Interviewer: The target is a Knr4/Smi1-like domain-containing protein from Actinomycetes: MTDIDDLVQRVAVRAASDSGDLPAPVDDARIAKAEAQLGFALHPLLARLYGEVADGGFGPDYQLLPLFGPGSGVVGEYLERRQASVAAEHPEWPEGVVPILTWGCAMYAGVDCFSEDGQVLLFEPNPYSGGSWEECWFLDAAGLAAWLETWLAGAGWFEEDAFENEDVAEPQPWDQAADRLLSSGA

The starting minibinder is: MERRRVFFYAIRDADGRVSVVFGDDEDELYREYLAPFPVRVLIRFVVEFDSDDDAEMYARFLFHMARR

Predicted starting complex, target first:
């Protein structure tokens, strides 16, 4: 069993423990449809989460979005944000980063499907005051596997008891943001 | 109109401990949490929210951004 296989199994166990109404996993045809609409492949681990664990409904609060909805889901939300970014003088959302979870307050966790390790980004738009959006982007984890391990360990900044945990790592500025936003704009 | 404004303060006490307080009445927050104590305000912020759960999640984010 690989480390990633073990991780996916531990995620599946935690997801089933956390929810009595976990959505069914997404079949290969619907994953392929999502990827066709996005225009790129999901990061391999992200695809495994949807195909082997559930169509959202697990993870840190407020849980992963389903691929298609109800509502906009991952695909719809990505496409809306990309359309707005292409149309804007200052693009807010880079290509290849799929929103997988809302933190509320217009904040999102996003997986960079163009990265080898599936780096997990945090979009925090609330302090935005015009100009470039690069300062609204943070690196929350260097990889999706690491982000999931943090959740499973109860060590995330997003945990209810995080106020009492000194070992929680803060999100870091995403040093690729300026380049990724420029290459994504019109 | 349908949203409410929520005020957030990330503060550091004399022992170096960070906490976040928030609510929709800024004068009450000041009187309860800032004025009586020797605290340093690290962050003051105002955000419009739809729900109390969103304010709590934002407080968690601010707490960790304000910490050392």
């Amino acid at each position: 069993m690989t480390d990633i296989d073990d991780l996916v199994q531990r995620v599946a166990v935690r997801a089933a423990s956390d929810s009595g109404d976990l959505p069914a996993p997404v079949d290969d045809a619907r994953i392929a449809k999502a990827e066709a609409q996005l225009g790129f492949a999901l990061h391999p681990l992200l695809a495994r989460l949807y195909g082997e664990v559930a169509d959202g409904g697990f993870g840190p609060d407020y849980q992963l979005l389903p691929l298609f909805g109800p509502g906009s889901g991952v695909v719809g939300e990505y496409l809306e944000r990309r359309q707005a970014s292409v149309a804007a003088e200052h693009p807010e959302w880079p290509e290849g980063v799929v929103p997988i979870l809302t933190w509320g307050c217009a904040m999102y966790a996003g997986v960079d499907c163009f990265s080898e390790d599936g780096q997990v980004l945090l979009f925090e738009p609330n302090p935005y005051s015009g100009g470039s959006w690069e300062e609204c982007w943070f690196l929350d984890a260097a990889g999706l596997a690491a982000w999931l391990e943090t959740w499973l360990a109860g060590a995330g900044w997003f945990e209810e008891d995080a106020f009492e945990n000194e070992d929680v790592a803060e999100p870091q500025p995403w040093d690729q943001a300026a380049d990724r936003l420029l290459s994504s704009g019109a | 109109m349908e949203r409410r404004r929520v005020f957030f303060y990330a503060i550091r006490d004399a022992d170096g401990r960070v906490s976040v307080v928030f609510g929709d009445d800024e004068d009450e927050l000041y009187r309860e949490y800032l004025a009586p104590f020797p605290v340093r305000v690290l962050i003051r912020f105002v955000v419009e929210f739809d729900s109390d759960d969103d304010a709590e999640m934002y407080a968690r984010f601010l707490f960790h951004m304000a910490r050392r």

Designer: All structures and outcomes here are computed predictions, with no binding measurements behind them.

Interviewer: What does the first step, F61R, do?

Designer: Phe61, on the binder's second helix, rests against the target's Met107, Leu122, Glu124, Phe138 and Trp157. Arginine greatly reduces predicted binding. No reliable pose emerges, probably because this mostly hydrophobic pocket cannot accommodate a buried charge.

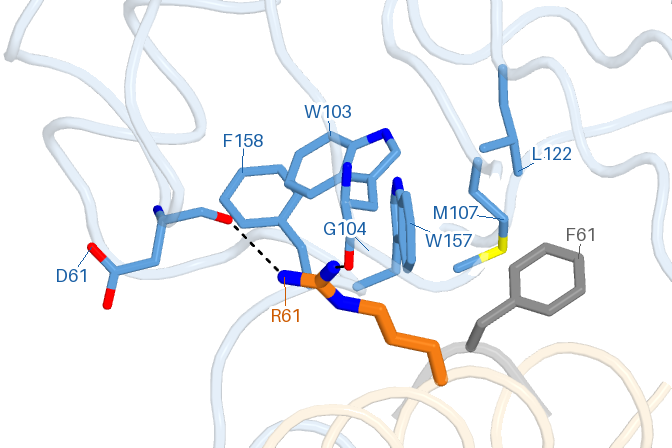
F61R, with the old side chain gray, the new one orange, and target residues including Met107, Leu122 and Trp157 blue. Here and below, any dashes link polar atoms that lie close in one sampled model; the text follows the consensus of the predictions, so the two can differ.

Interviewer: And Y58N, on the same helix?

Designer: Tyr58 touches the target's Cys105, Met107 and Asn126 and hydrogen-bonds to its Glu124. Predicted binding is sharply reduced. The binder's placement becomes uncertain; asparagine is likely too short to replace the ring and its hydroxyl.

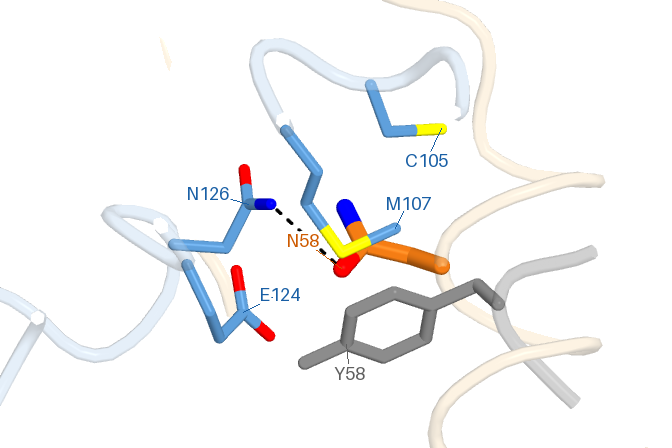
Y58N beside target Cys105, Met107, Glu124 and Asn126.

Interviewer: What about F45Q?

Designer: Phe45, on the binder's third strand, lies against the target's Asn126 and Pro127. Predicted binding improves, making this the baseline. Glutamine keeps only the Asn126 contact, so a polar side chain may suit this loop better than a bulky ring.

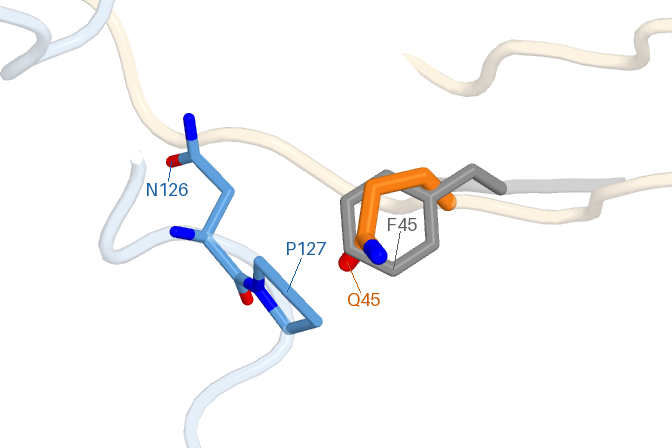
F45Q beside target Asn126 and Pro127.

Interviewer: How does F61R fare on that baseline?

Designer: Phe61 fills the same pocket, now also touching the target's Pro171. Again, predicted binding is greatly reduced. The complex has no dependable arrangement, consistent with a pocket that disfavors charge.

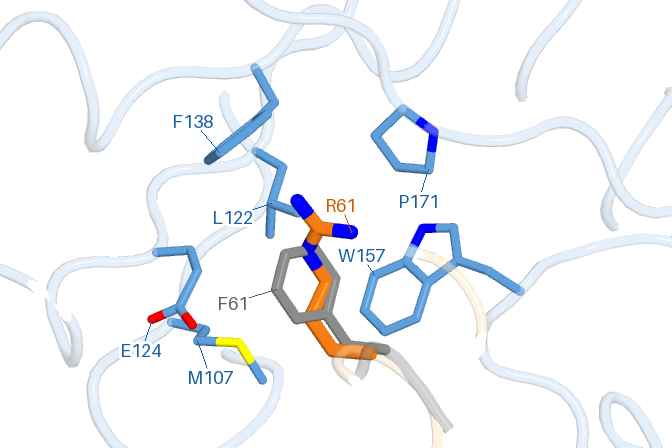
F61R among target residues including Leu122, Phe138 and Pro171.

Interviewer: And F61L?

Designer: This replaces the same ring in the same pocket. Predicted binding is improved, and the mutation joins the baseline. Leucine gives up the target's Phe138 but keeps Met107, Leu122, Glu124, Trp157 and Pro171. It stays hydrophobic and may fit more comfortably.

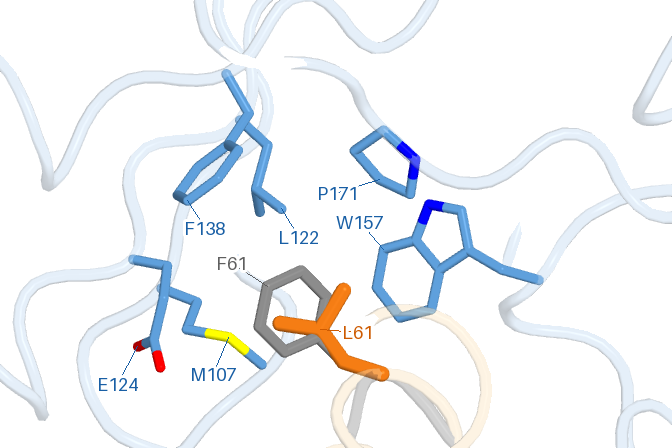
F61L among target residues including Met107, Leu122 and Trp157.

Interviewer: What happens next door with R60T?

Designer: Arg60 hydrogen-bonds to the backbone of the target's Phe158 and runs along Glu159, Glu160, Ala162 and Phe163. There is a large reduction in predicted binding. Threonine only grazes the target's Trp157 and Ala162, and binder Met57 loses target Asp61. Arginine's reach and positive charge probably both suit this acidic stretch.

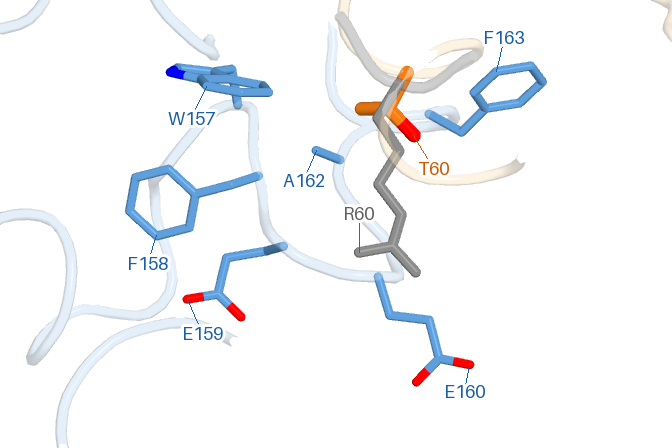
R60T near target residues including Phe158, Glu159 and Glu160.

Interviewer: What does Y58L do?

Designer: It removes the tyrosine spanning the target's Cys105, Met107, Glu124 and Asn126. Predicted binding is reduced. Leucine retains Cys105 and Met107, while binder Leu61 loses Met107. A purely hydrophobic side chain apparently does only part of the job, lacking the hydrogen bond to Glu124.

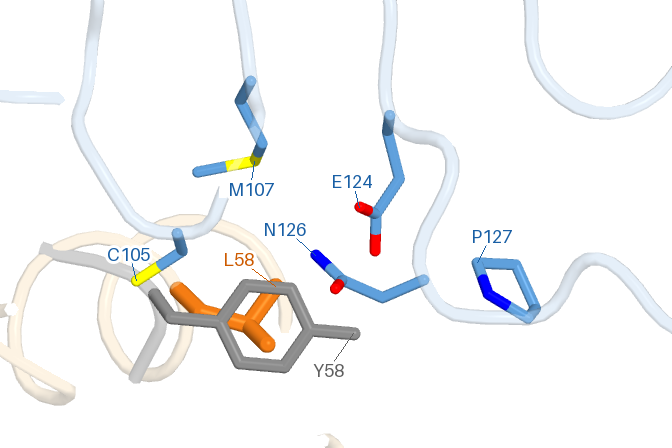
Y58L near target residues including Cys105, Met107 and Glu124.

Interviewer: And F49V, on the third strand?

Designer: Phe49 leans on the target's Cys105. Valine greatly improves predicted binding and is carried forward. It still touches Cys105, and binder Asp54 regains a backbone hydrogen bond to target Tyr62. Valine favors strands, and its smaller size may let the binder seat better, though the contacts hardly explain so large a gain.

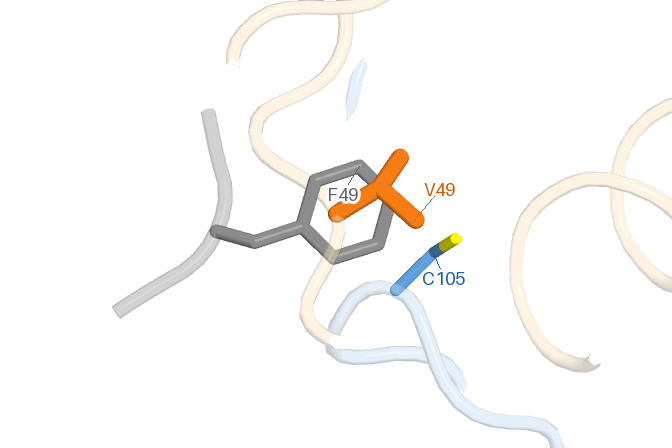
F49V beside target Cys105.

Interviewer: How about Y58E?

Designer: The binder's Tyr58 still covers its patch and donates a hydrogen bond to target Glu124. With glutamate, predicted binding is reduced. Its negative charge sits near Glu124, suggesting repulsion. The binder's Leu61 and Met65 also lose target Met107 and Pro171, respectively.

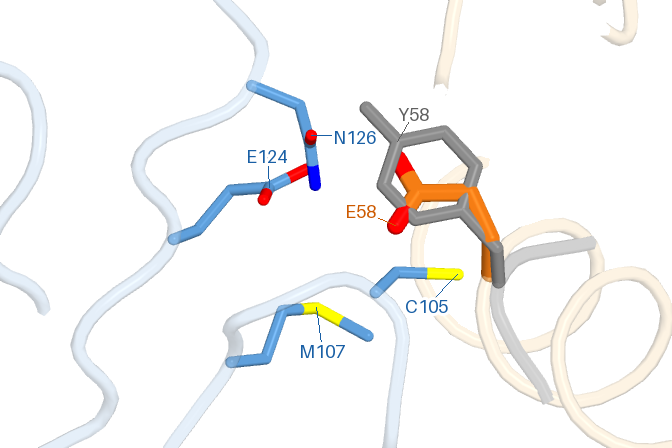
Y58E with target Cys105, Met107, Glu124 and Asn126.

Interviewer: What comes of M57N?

Designer: Met57, on the second helix, nestles against the target's Asp61, Trp103, Trp157 and Phe158. The mutation reduces predicted binding. Asparagine hydrogen-bonds to Asp61 and the Trp103 backbone, but binder Asp53 loses its hold on target Tyr62. The new bonds probably cannot repay the lost packing against aromatic rings.

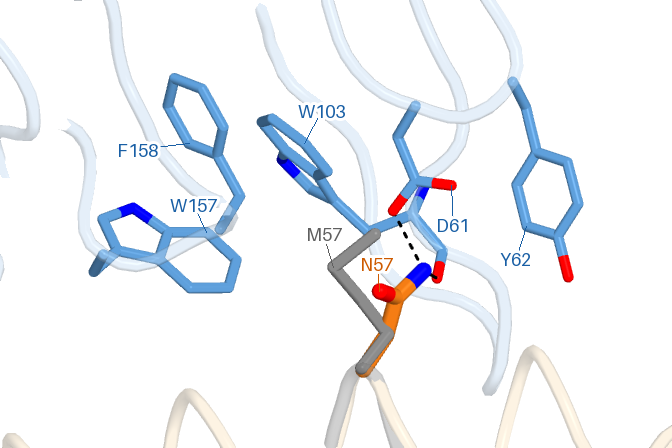
M57N among target Asp61, Tyr62, Trp103, Trp157 and Phe158.

Interviewer: And Y58A?

Designer: Here a methyl replaces the side chain reaching across to the target's Glu124 and Asn126. Predicted binding is strongly reduced. Alanine just brushes target Cys105 and Met107, and binder Leu61 loses Met107. Binder Gln45 leaves target Asn126 to hydrogen-bond with Glu124, and binder Arg67 bonds to the backbone of target Glu166, but neither seems to make up for the gap.

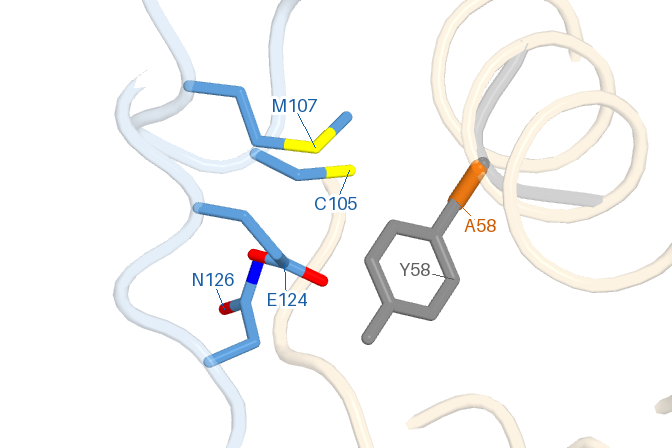
Y58A near target Cys105, Met107, Glu124 and Asn126.

Interviewer: What about Y58Q?

Designer: The comparison is with the same tyrosine, packed and bonded to target Glu124. Predicted binding is reduced here too. Glutamine keeps that bond and touches the target's Cys105 and Met107, while binder Gln45 again switches from Asn126 to Glu124. So the ring itself likely matters. At this position, leucine, glutamate and glutamine cost less than alanine and asparagine, perhaps because they fill more space.

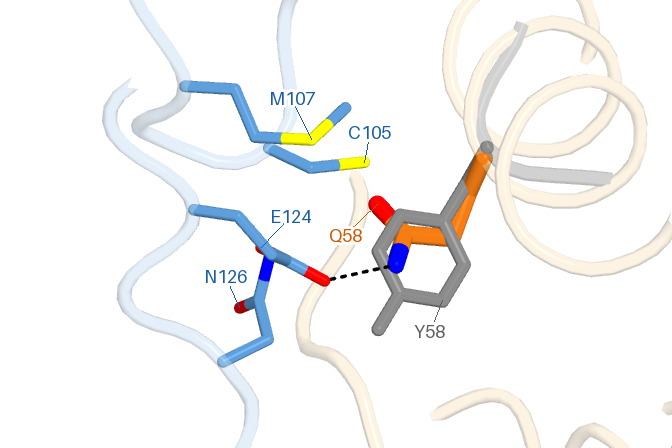
Y58Q alongside target Cys105, Met107, Glu124 and Asn126.

Interviewer: What does A59K do?

Designer: Ala59, on the second helix, scarcely reaches the target's Phe163. Predicted binding is essentially unchanged, so the baseline stays. Lysine finds no lasting contact and probably points toward solvent. Binder His64 picks up target Glu170 but loses its hydrogen bond to the Ala162 backbone.

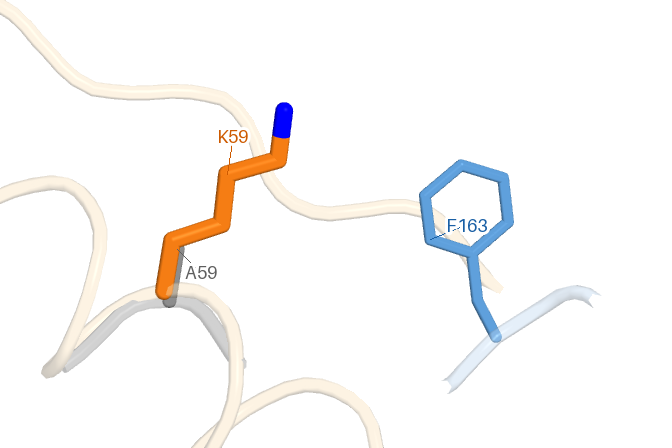
A59K beside target Phe163.

Interviewer: And A59M?

Designer: It replaces that same alanine at the edge of target Phe163, and leaves predicted binding about the same. Methionine makes no persistent contact either, and binder Arg60 loses Phe163. The position appears peripheral, and alanine remains.

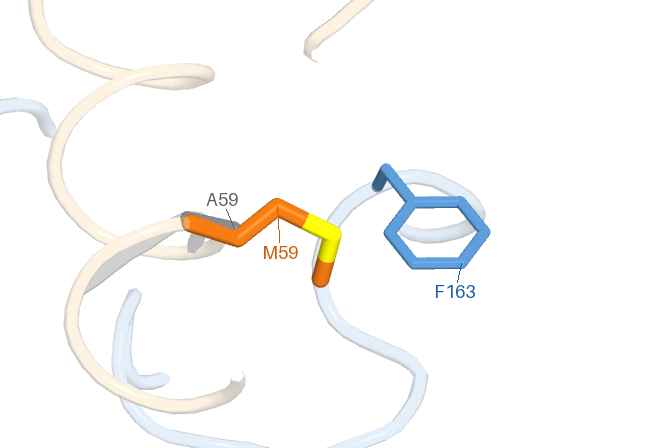
A59M beside target Phe163.

Interviewer: How does D54T fare?

Designer: Asp54, early in the second helix, hydrogen-bonds to the target's Tyr62 through both backbone and side chain, and touches its Gly104. Threonine reduces predicted binding. It sits against both residues without those bonds, which likely accounts for the loss. Binder Met57 gains contact with Tyr62, while binder Met65 loses target Pro171.

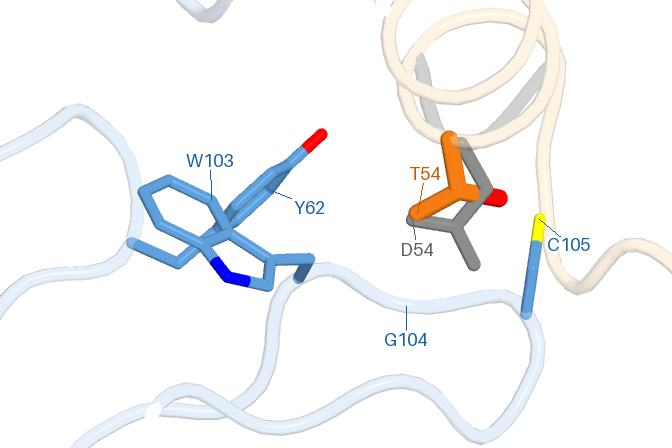
D54T among target Tyr62, Trp103, Gly104 and Cys105.

Interviewer: Which design comes out best overall?

Designer: F45Q/F49V/F61L, with predicted binding greatly improved over the start and a confidently modelled interface: MERRRVFFYAIRDADGRVSVVFGDDEDELYREYLAPFPVRVLIRQVVEVDSDDDAEMYARLLFHMARR

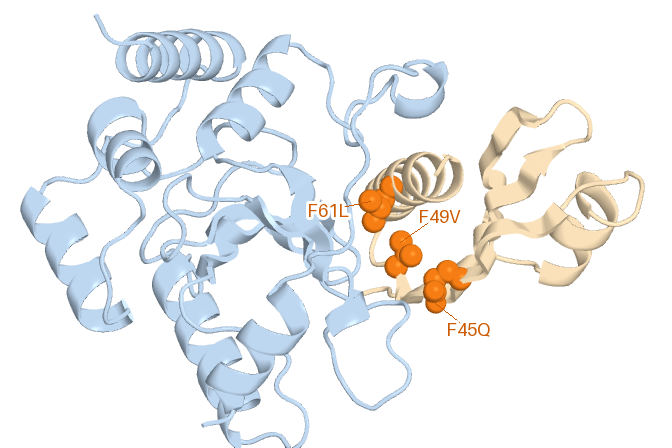
The final complex, with the target pale blue, the binder pale orange, and side chains differing from the start as orange spheres.

Interviewer: What does this target want from a binder?

Designer: The predictions favor an interface carried by the binder's second helix. Tyr58 supplies a ring against the target's Cys105 and Met107 and a hydroxyl for Glu124, and no replacement tried matches it. Position 61 needs a hydrophobic side chain, with leucine preferred over phenylalanine. Met57 offers flexible, nonpolar packing against the target's aromatics, Arg60 brings length and positive charge to its acidic loop, and Asp54 hydrogen-bonds to its Tyr62.

On the binder's third strand, the predictions favor polar glutamine at 45 and compact valine at 49 over phenylalanine, while helix position 59 tolerates lysine or methionine without benefit. They argue against burying a charge at 61, shrinking 58 or making it acidic, putting short polar residues at 57 or 60, and giving up the hydrogen bonds at 54.